# Fitting a minibinder to a Bacteroides virulence-associated protein E-like domain

A tryptophan sits in a helical stretch of the target site, among aliphatic, tyrosine and charged side chains, with glutamate-bearing loops nearby. The target is a virulence-associated protein E-like domain-containing protein from Bacteroides, and the binder is a helical miniprotein of 64 residues.

Target sequence, possibly a single domain: MNKIISPKVYFKNLPEWDGTDHLTAFINRVQTTNQALWIETLTKWLCGMVKSELSGKQCNTLVPLIYGEQFIGKTTFIRSILPRELREFYSEKPIGTYGEEIKPPFGYVMFHSSNMEYPILHEAWCYKEMYGNTQKGTRVPSVIYTTSCEQEECCEPFVYFEVTKQIDNESPVNYEQLYAQIMQKLKDE

Starting binder: MTAEELRRIIRRAIEEGDADMLEALHGLLLDDREFRRVFLALSRAEQREFLERVKESLRERAEQ

Backbone model:
Amino acid sequence: MNKIISPKVYFKNLPEWDGTDHLTAFINRVQTTNQALWIETLTKWLCGMVKSELSGKQCNTLVPLIYGEQFIGKTTFIRSILPRELREFYSEKPIGTYGEEIKPPFGYVMFHSSNMEYPILHEAWCYKEMYGNTQKGTRVPSVIYTTSCEQEECCEPFVYFEVTKQIDNESPVNYEQLYAQIMQKLKDE
Amino acid sequence: MTAEELRRIIRRAIEEGDADMLEALHGLLLDDREFRRVFLALSRAEQREFLERVKESLRERAEQ
């Protein structure tokens, strides 16, 4: 029989954090023009993603946008955020165009989007999940964006980052310790 | 509905603190394609102001 693992089960059954800063090391694989804000924002985004999976009333409202030229490694980095055990909960399937039915891919942990209209709708869906009375279990995935085109007019609600170097997609990642550190940060809140 | 009409409805709901109207408009944004199309034609500033007031209104109701 195929083993079925849920994101909540994965995060709740991690080993104890070993005390090493795996989180900042992972985030620093990407170098940006505002590295302090990048570390702060992606730390909050990762914590928000995991917190959202642990609770149906928590939603990750941050919307990072990563700008860099083609082949700098943006998409590879995004695809590397989730461990292999959770890869089936990653989506980059295109969503509809302006005016069409645009809904988040409910039930996914994270979603990589290129539809610049979606961030405002993402926020609206998050408020329904966080404060609404729906019984539907319409868990909204965390969303992150990439672009190779400089963005001037779409800064809100994005948190915009410009990549300055080839992204380090070669260094190994200890995913259990990375997410164990995130779980420890959530306990300390 | 036109963008101008929607703009007036939103402005009135915000000025009057009409929580029921804000919640109804939020539901339309999520569920009604034609409303969503008109809403997305508003300026970013108008969209942002509406969502901030919806958040405030929904949070207050949830805390009561």
């Amino acid at each position: 029989m195929n083993k079925i693992i849920s994101p909540k089960v994965y995060f709740k059954n991690l080993p104890e954090w070993d005390g090493t800063d795996h989180l900042t090391a992972f985030i620093n694989r990407v170098q940006t023009t505002n590295q302090a804000l990048w570390i702060e924002t992606l730390t909050k985004w990762l914590c928000g993603m995991v917190k959202s999976e642990l609770s149906g009333k928590q939603c990750n409202t941050l919307v990072p946008l990563i700008y860099g030229e083609q082949f700098i490694g943006k998409t590879t980095f995004i695809r590397s955020i989730l461990p292999r055990e959770l890869r089936e909960f990653y989506s980059e399937k295109p969503i509809g165009t302006y005016g069409e039915e645009i809904k988040p891919p409910f039930g996914y942990v994270m979603f990589h989007s290129s539809n610049m209209e979606y961030p405002i709708l993402h926020e609206a869906w998050c408020y329904k999940e966080m404060y609404g009375n729906t019984q539907k279990g319409t868990r909204v995935p965390s969303v992150i964006y990439t672009t190779s085109c400089e963005q001037e007019e779409c800064c809100e609600p994005f948190v915009y980052f410009e990549v300055t170097k080839q992204i380090d997609n070669e260094s190994p990642v200890n995913y259990e310790q990375l997410y164990a550190q995130i779980m420890q940060k959530l306990k300390d809140e | 509905m036109t963008a101008e009409e929607l703009r007036r409805i939103i402005r009135r709901a915000i000025e009057e603190g009409d929580a029921d109207m804000l919640e109804a408009l939020h539901g339309l944004l999520l569920d009604d394609r034609e409303f969503r199309r008109v809403f997305l034609a508003l300026s970013r500033a108008e969209q942002r102001e509406f969502l901030e007031r919806v958040k405030e209104s929904l949070r207050e109701r949830a805390e009561q």

All structures here are predicted, and every gain or loss in binding is a computational model's estimate rather than a measurement.

At the start, the binder's second helix sets His26, Leu29 and Leu30 against target Leu121, Ala124, Trp125 and Lys128. Its third helix reaches target Gly99 to Glu101, and its fourth runs along target Ile120 to Tyr131. Each variant changes the incumbent, meaning the best binder so far, and is compared with it.

## 1. R33P+L51W

Q: What does R33P+L51W, in helices 3 and 4, do to the starting design?

A: Predicted binding is about level, so the start remains the incumbent. Binder Trp51 keeps the leucine's neighbours, reaches target Tyr127 and hydrogen-bonds to Glu123. Pro33, however, only grazes target Glu100, and binder Arg48 loses its salt bridge to target Glu123 as Lys55 gains one. These effects may cancel.

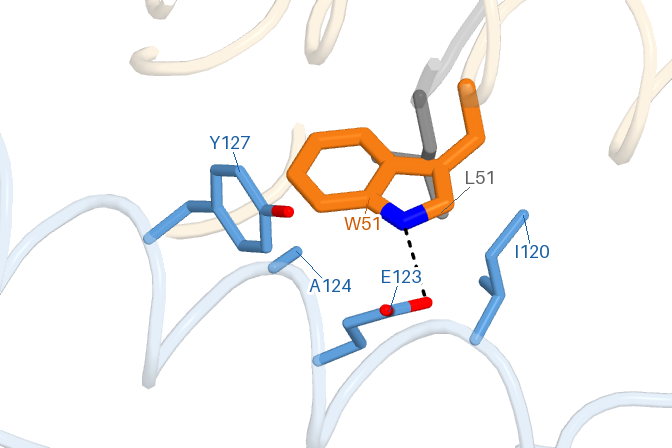
L51W is shown beside target Ile120, Glu123, Ala124 and Tyr127, with the old side chain gray, the new one orange and target residues blue. In every panel, a dashed line is a polar contact in that particular model; the text goes by what most predictions agree on, which may be fewer bonds.

## 2. R33E

Q: How does R33E, a charge reversal in helix 3, fare?

A: It gives a predicted loss and is dropped. Binder Arg33 lies against target Gly99 and Glu100, whereas the glutamate sits beside target Glu101. Repulsion between the two acids is the likely cost.

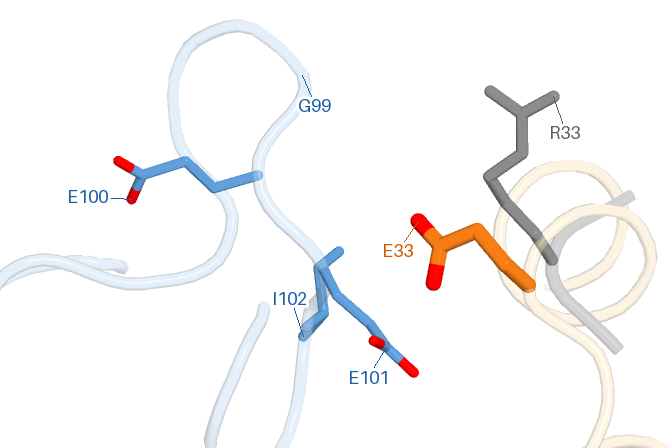
R33E is shown with target Gly99, Glu100, Glu101 and Ile102.

## 3. R36Q

Q: What follows when R36Q removes a charge from helix 3?

A: A predicted gain follows, making this variant the incumbent. Binder Gln36 gives up the arginine's salt bridge to target Glu101 but still touches that residue and Leu121, and it adds contact with Ile102, including a backbone hydrogen bond. The shorter, neutral amide seems to fit this loop better. Binder Asp31 also gains a salt bridge to target Lys103.

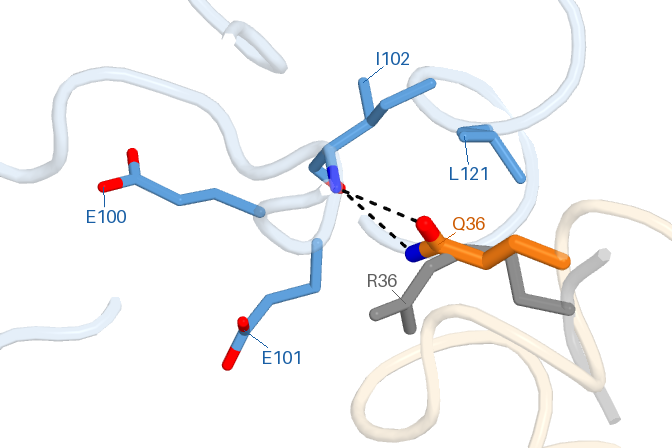
R36Q appears with target Glu101, Ile102 and Leu121.

## 4. Q36L+L51R

Q: What is the effect of Q36L+L51R, in helices 3 and 4?

A: The predicted loss is large, and the incumbent stays. Binder Leu36 touches target Glu117 and Leu121, but its side chain cannot hydrogen-bond to Ile102. Arg51 trades the leucine's fit against target Ile120 and Ala124 for salt bridges to Glu123 and Glu156. The new charge pairs apparently fail to compensate, though either change could be responsible.

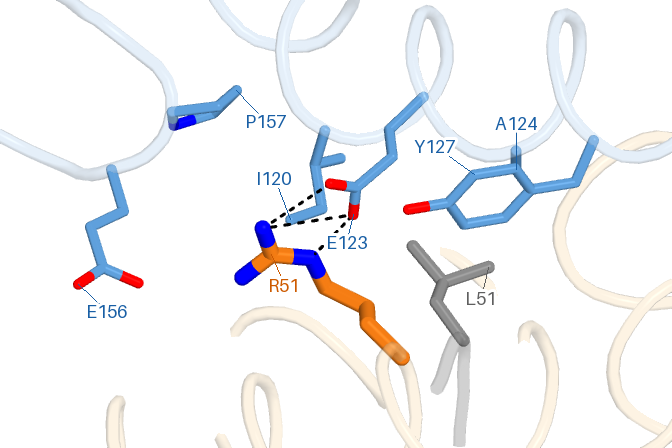
L51R is drawn among target Ile120, Glu123, Ala124 and Glu156.

## 5. L29I+D31P

Q: How does the design respond to L29I+D31P in helix 2?

A: It suffers a large predicted loss, and neither change is kept. In the incumbent, Leu29 touches target Leu121 and Asp31 pairs with target Lys103. The variant cannot be placed reliably, so its contacts are unknown. Proline may distort the helix end, and isoleucine's branching near the backbone may alter the fit.

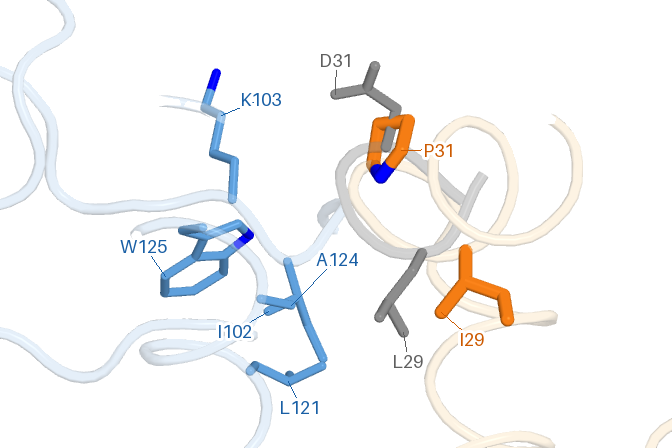
L29I+D31P is shown with target Lys103, Leu121, Ala124 and Trp125.

## 6. L30E+D31F

Q: What comes of L30E+D31F, also in helix 2?

A: The pair is discarded after a large predicted loss. No dependable bound arrangement emerges. Binder Leu30 normally nestles among target Ala124, Trp125 and Lys128, where a carboxylate might be costly to bury. Phe31 also cannot keep the salt bridge to target Lys103.

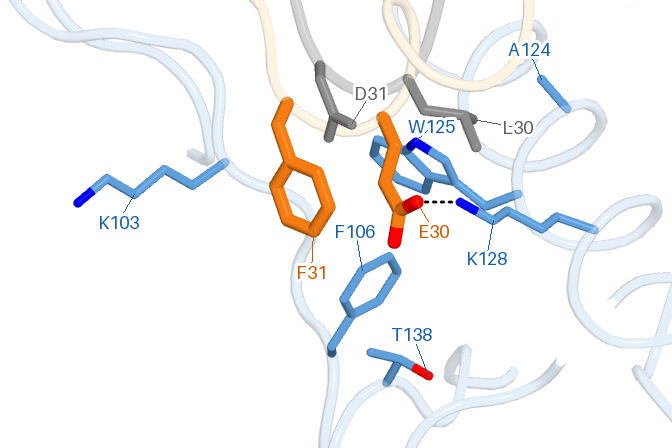
L30E+D31F appears with target Lys103, Ala124, Trp125 and Lys128.

## 7. L30V+L40F

Q: How do the hydrophobic swaps L30V+L40F, in helices 2 and 3, turn out?

A: They bring a predicted loss and are not kept. Binder Val30 retains the leucine's partners, perhaps filling the space less fully. Phe40 leaves target Glu117 for Tyr118, Ile120 and Leu121, while binder Arg33 loses its hydrogen bond to the backbone of target Glu100. The cost cannot be assigned to one change.

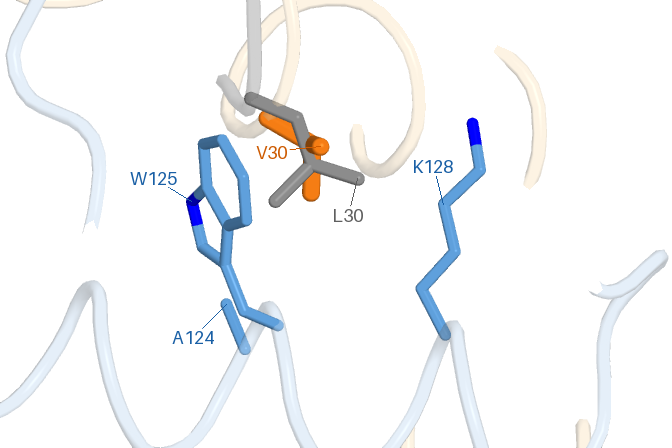
L30V is shown with target Ala124, Trp125 and Lys128.

## 8. L30I+L58V

Q: What happens when L30I+L58V replaces leucines in helices 2 and 4?

A: A large predicted loss leaves the incumbent in place. Binder Leu30 ordinarily meets the patch around target Trp125, and Leu58 meets target Tyr127 and Tyr131, but the variant's placement is uncertain. Both replacements branch near the backbone and generally suit helices less well than leucine, which may contribute.

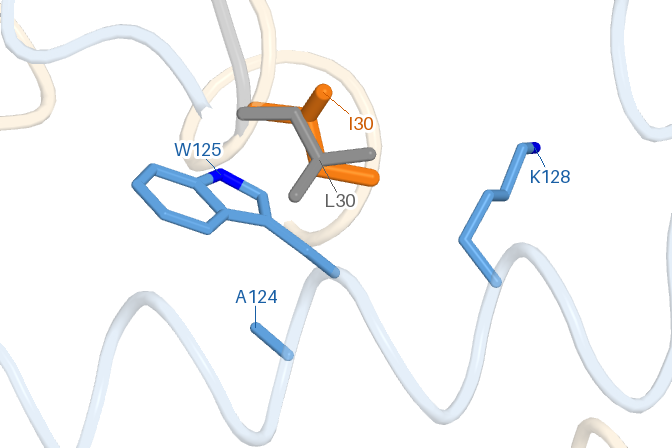
L30I is drawn beside target Ala124, Trp125 and Lys128.

## 9. R33P+K55R

Q: Where does R33P+K55R, in helices 3 and 4, leave the design?

A: With a predicted gain, it becomes the incumbent. Binder Pro33 keeps only target Glu101 from the arginine's partners, and Arg55 keeps target Tyr127 but not Tyr131. Binder Leu40 now reaches target Leu121, and binder Glu52 no longer crowds the like-charged target Glu123. These shifts may outweigh the lost contacts, including binder Asp31's salt bridge. Neither change is tested alone.

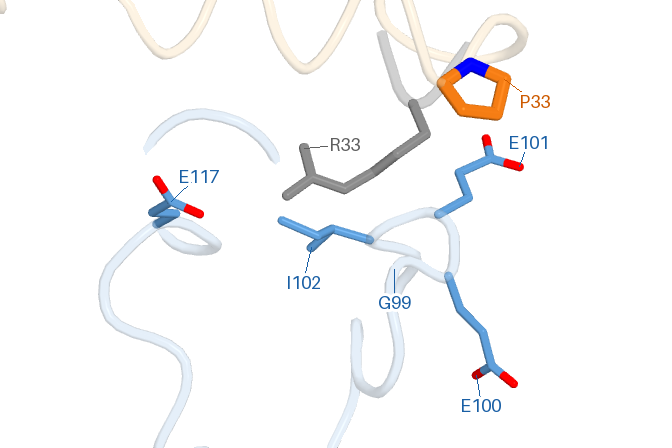
R33P appears with target Gly99, Glu100 and Glu101.

## 10. L30M+L51K

Q: What does L30M+L51K, in helices 2 and 4, produce?

A: It produces a large predicted loss and is set aside. The modelled complex is too uncertain to read. Lys51 would put a charge where leucine covers target Ile120 and Ala124, and the more flexible Met30 may sit less snugly against target Trp125.

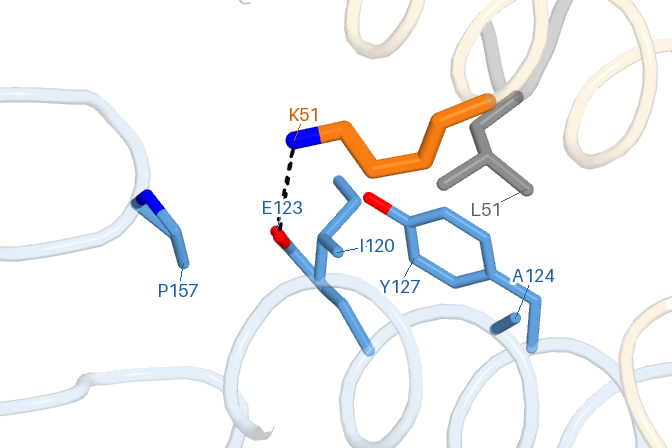
L51K is shown with target Ile120, Glu123, Ala124 and Tyr127.

## 11. D32R+L40R

Q: How does adding arginines to a loop and helix 3, with D32R+L40R, work out?

A: The result is a large predicted loss, so the incumbent holds. Binder Asp32 has no stable target partner, while Leu40 touches target Glu117 and Leu121. Losing that nonpolar contact is a plausible cause, but there is no reliable complex to confirm it.

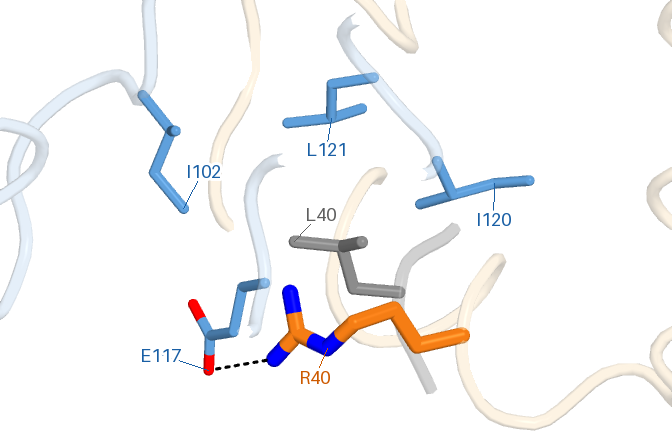
L40R is drawn with target Ile102, Glu117, Ile120 and Leu121.

## 12. L30M+F39W

Q: What is the verdict on L30M+F39W, in helices 2 and 3?

A: A large predicted loss rules it out. Binder Phe39 only brushes target Ile120, so a bulkier ring might disturb the binder's own core, while Met30 may unsettle the contact with target Trp125. The variant's position is unresolved, leaving both ideas tentative.

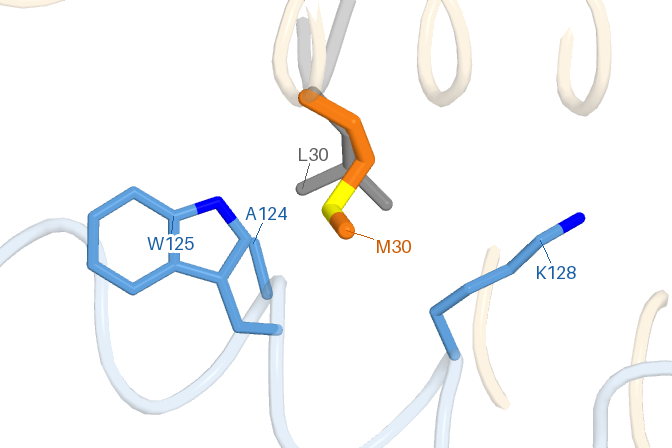
L30M appears beside target Ala124, Trp125 and Lys128.

## 13. L30I+R55L

Q: How does L30I+R55L, in helices 2 and 4, compare with the incumbent?

A: It shows a large predicted loss and is dropped. Binder Ile30 still touches target Trp125 and Lys128 but loses Ala124, hinting that side-chain shape matters here. Leu55 keeps target Tyr127 and adds Tyr131, while binder Glu52 comes near the like-charged target Glu156. Either change could carry the cost.

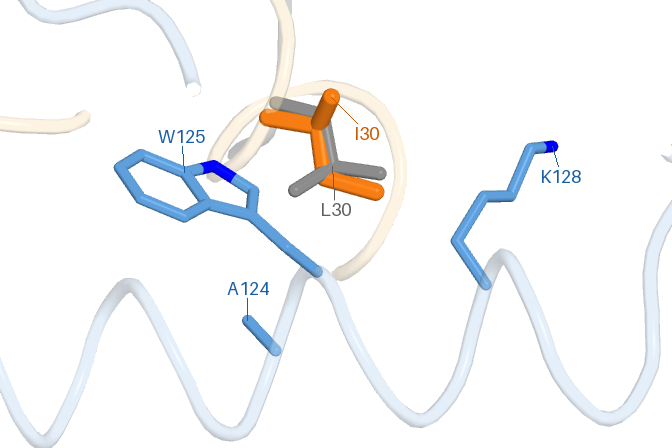
L30I is shown with target Ala124, Trp125 and Lys128.

## 14. R53H

Q: What does R53H do in helix 4?

A: Predicted binding is essentially unchanged, and the incumbent stays. Neither arginine nor histidine makes lasting contact with the target here, which probably explains the tolerance.

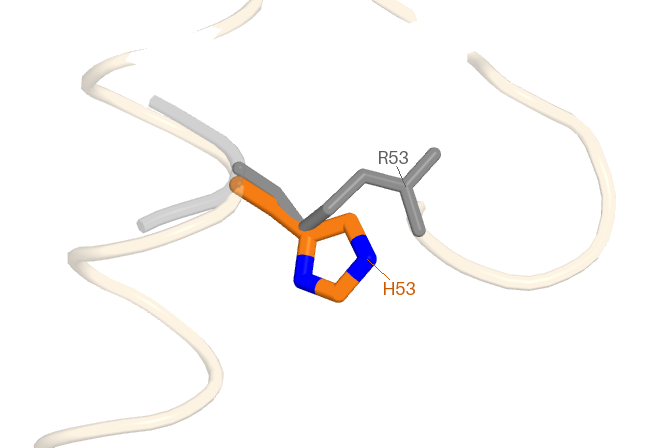
R53H is shown with no target residue close enough to draw.

## 15. S57A

Q: What about S57A, a turn further along helix 4?

A: The prediction is roughly a tie, so serine is retained. Alanine generally favors helices, but neither residue engages the target, and any benefit to the fold does not register.

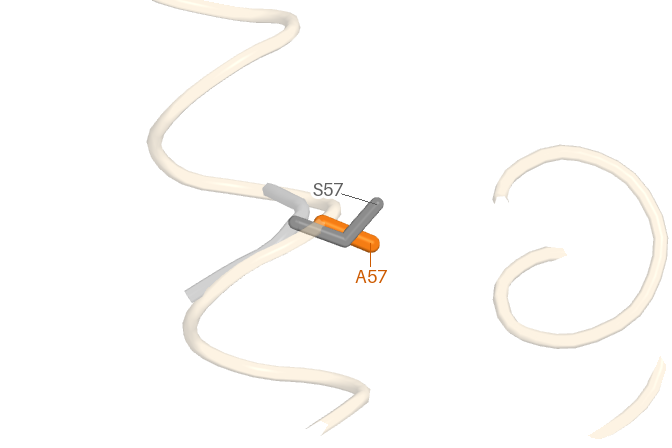
S57A appears without target residues, none being near enough.

## 16. R44E+L51R

Q: What results from R44E+L51R, both in helix 4?

A: The pair incurs a large predicted loss and is rejected. Binder Arg44 hydrogen-bonds to the backbone of target Glu156, and a glutamate side chain could not act as the donor. Arg51 again replaces a nonpolar contact with a charge. Both explanations are inferences, since the variant has no trustworthy placement.

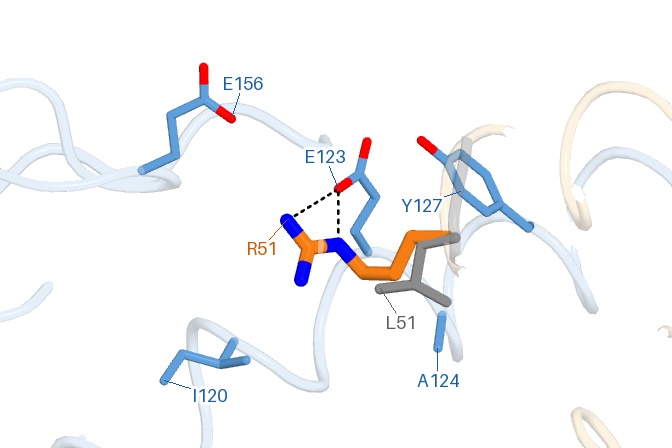
L51R is drawn with target Ile120, Glu123, Ala124 and Glu156.

## 17. R8E+R59E

Q: How do the charge reversals R8E+R59E, in helices 1 and 4, fare?

A: They yield a predicted gain and a new incumbent. Binder Glu59 lies against target Tyr131, as the arginine does, and adds a hydrogen bond, a natural pairing of carboxylate and tyrosine hydroxyl. That bond may explain the gain. Position 8 makes no lasting target contact before or after, but its charge could also contribute.

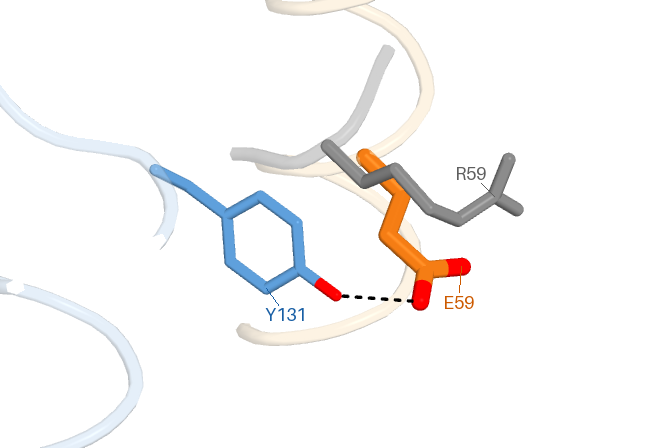
R59E is shown beside target Tyr131.

## 18. A24E+R53H

Q: What is the effect of A24E+R53H, in helices 2 and 4?

A: There is a predicted loss, and the incumbent stands. Neither position holds a target contact before or after, so direct contacts do not explain it, although binder His26 stops resting against target Ala124. Because R53H alone is neutral on the earlier incumbent, an indirect effect of A24E seems likelier.

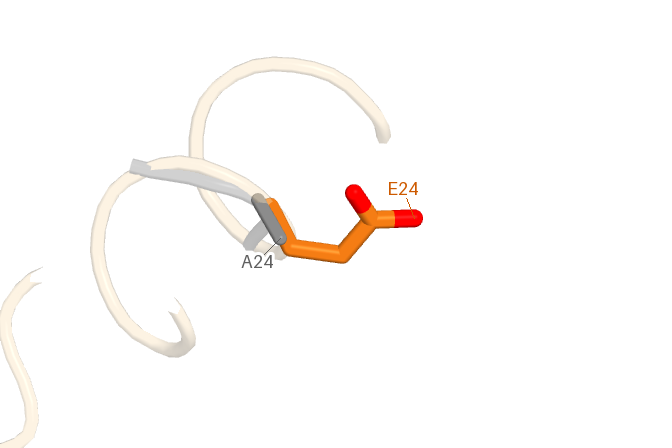
A24E is shown with no target residue within drawing range.

## What this target wants

The best design overall is variant 17, which carries R8E+R33P+R36Q+K55R+R59E and shows a large predicted gain over the start, with a confidently modelled interface.

Final binder: MTAEELREIIRRAIEEGDADMLEALHGLLLDDPEFQRVFLALSRAEQREFLERVRESLEERAEQ

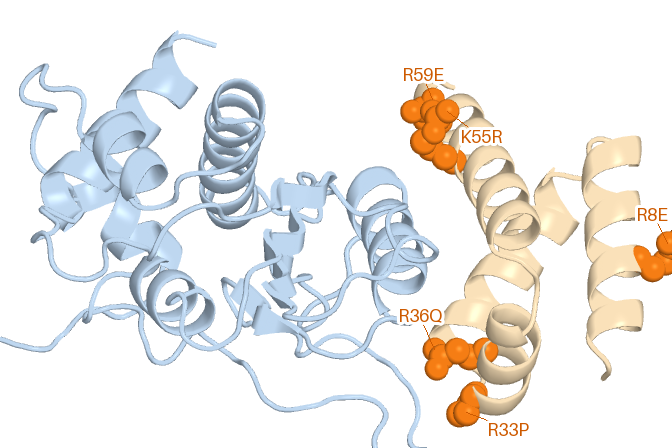
The whole final complex shows the target in pale blue, the binder in pale orange and side chains that differ from the start as orange spheres.

The predictions favor a leucine-rich binder face: Leu30 against target Ala124, Trp125 and Lys128, Leu51 over Ile120 and Ala124, Leu29 and Leu40 at Leu121, and Leu58 at Tyr127 and Tyr131. Position 51 appears to tolerate tryptophan too.

Around that face, they favor well-placed polar groups. Binder Gln36, the only change to give a predicted gain alone, bonds to the target backbone at Ile102, as His26 does at Ala124 and Arg44 at Glu156. Binder Arg48 pairs with target Glu123, and Glu59 bonds to target Tyr131. Pro33 and Arg55, adopted together, rest against target Glu101 and Tyr127 respectively.

The predictions disfavor an acid at binder position 33, any tested replacement for Leu30, a positive charge at 40 or 51, and proline or phenylalanine at 31. Only the first warning comes from a single change, while the others rest on paired changes and are less certain.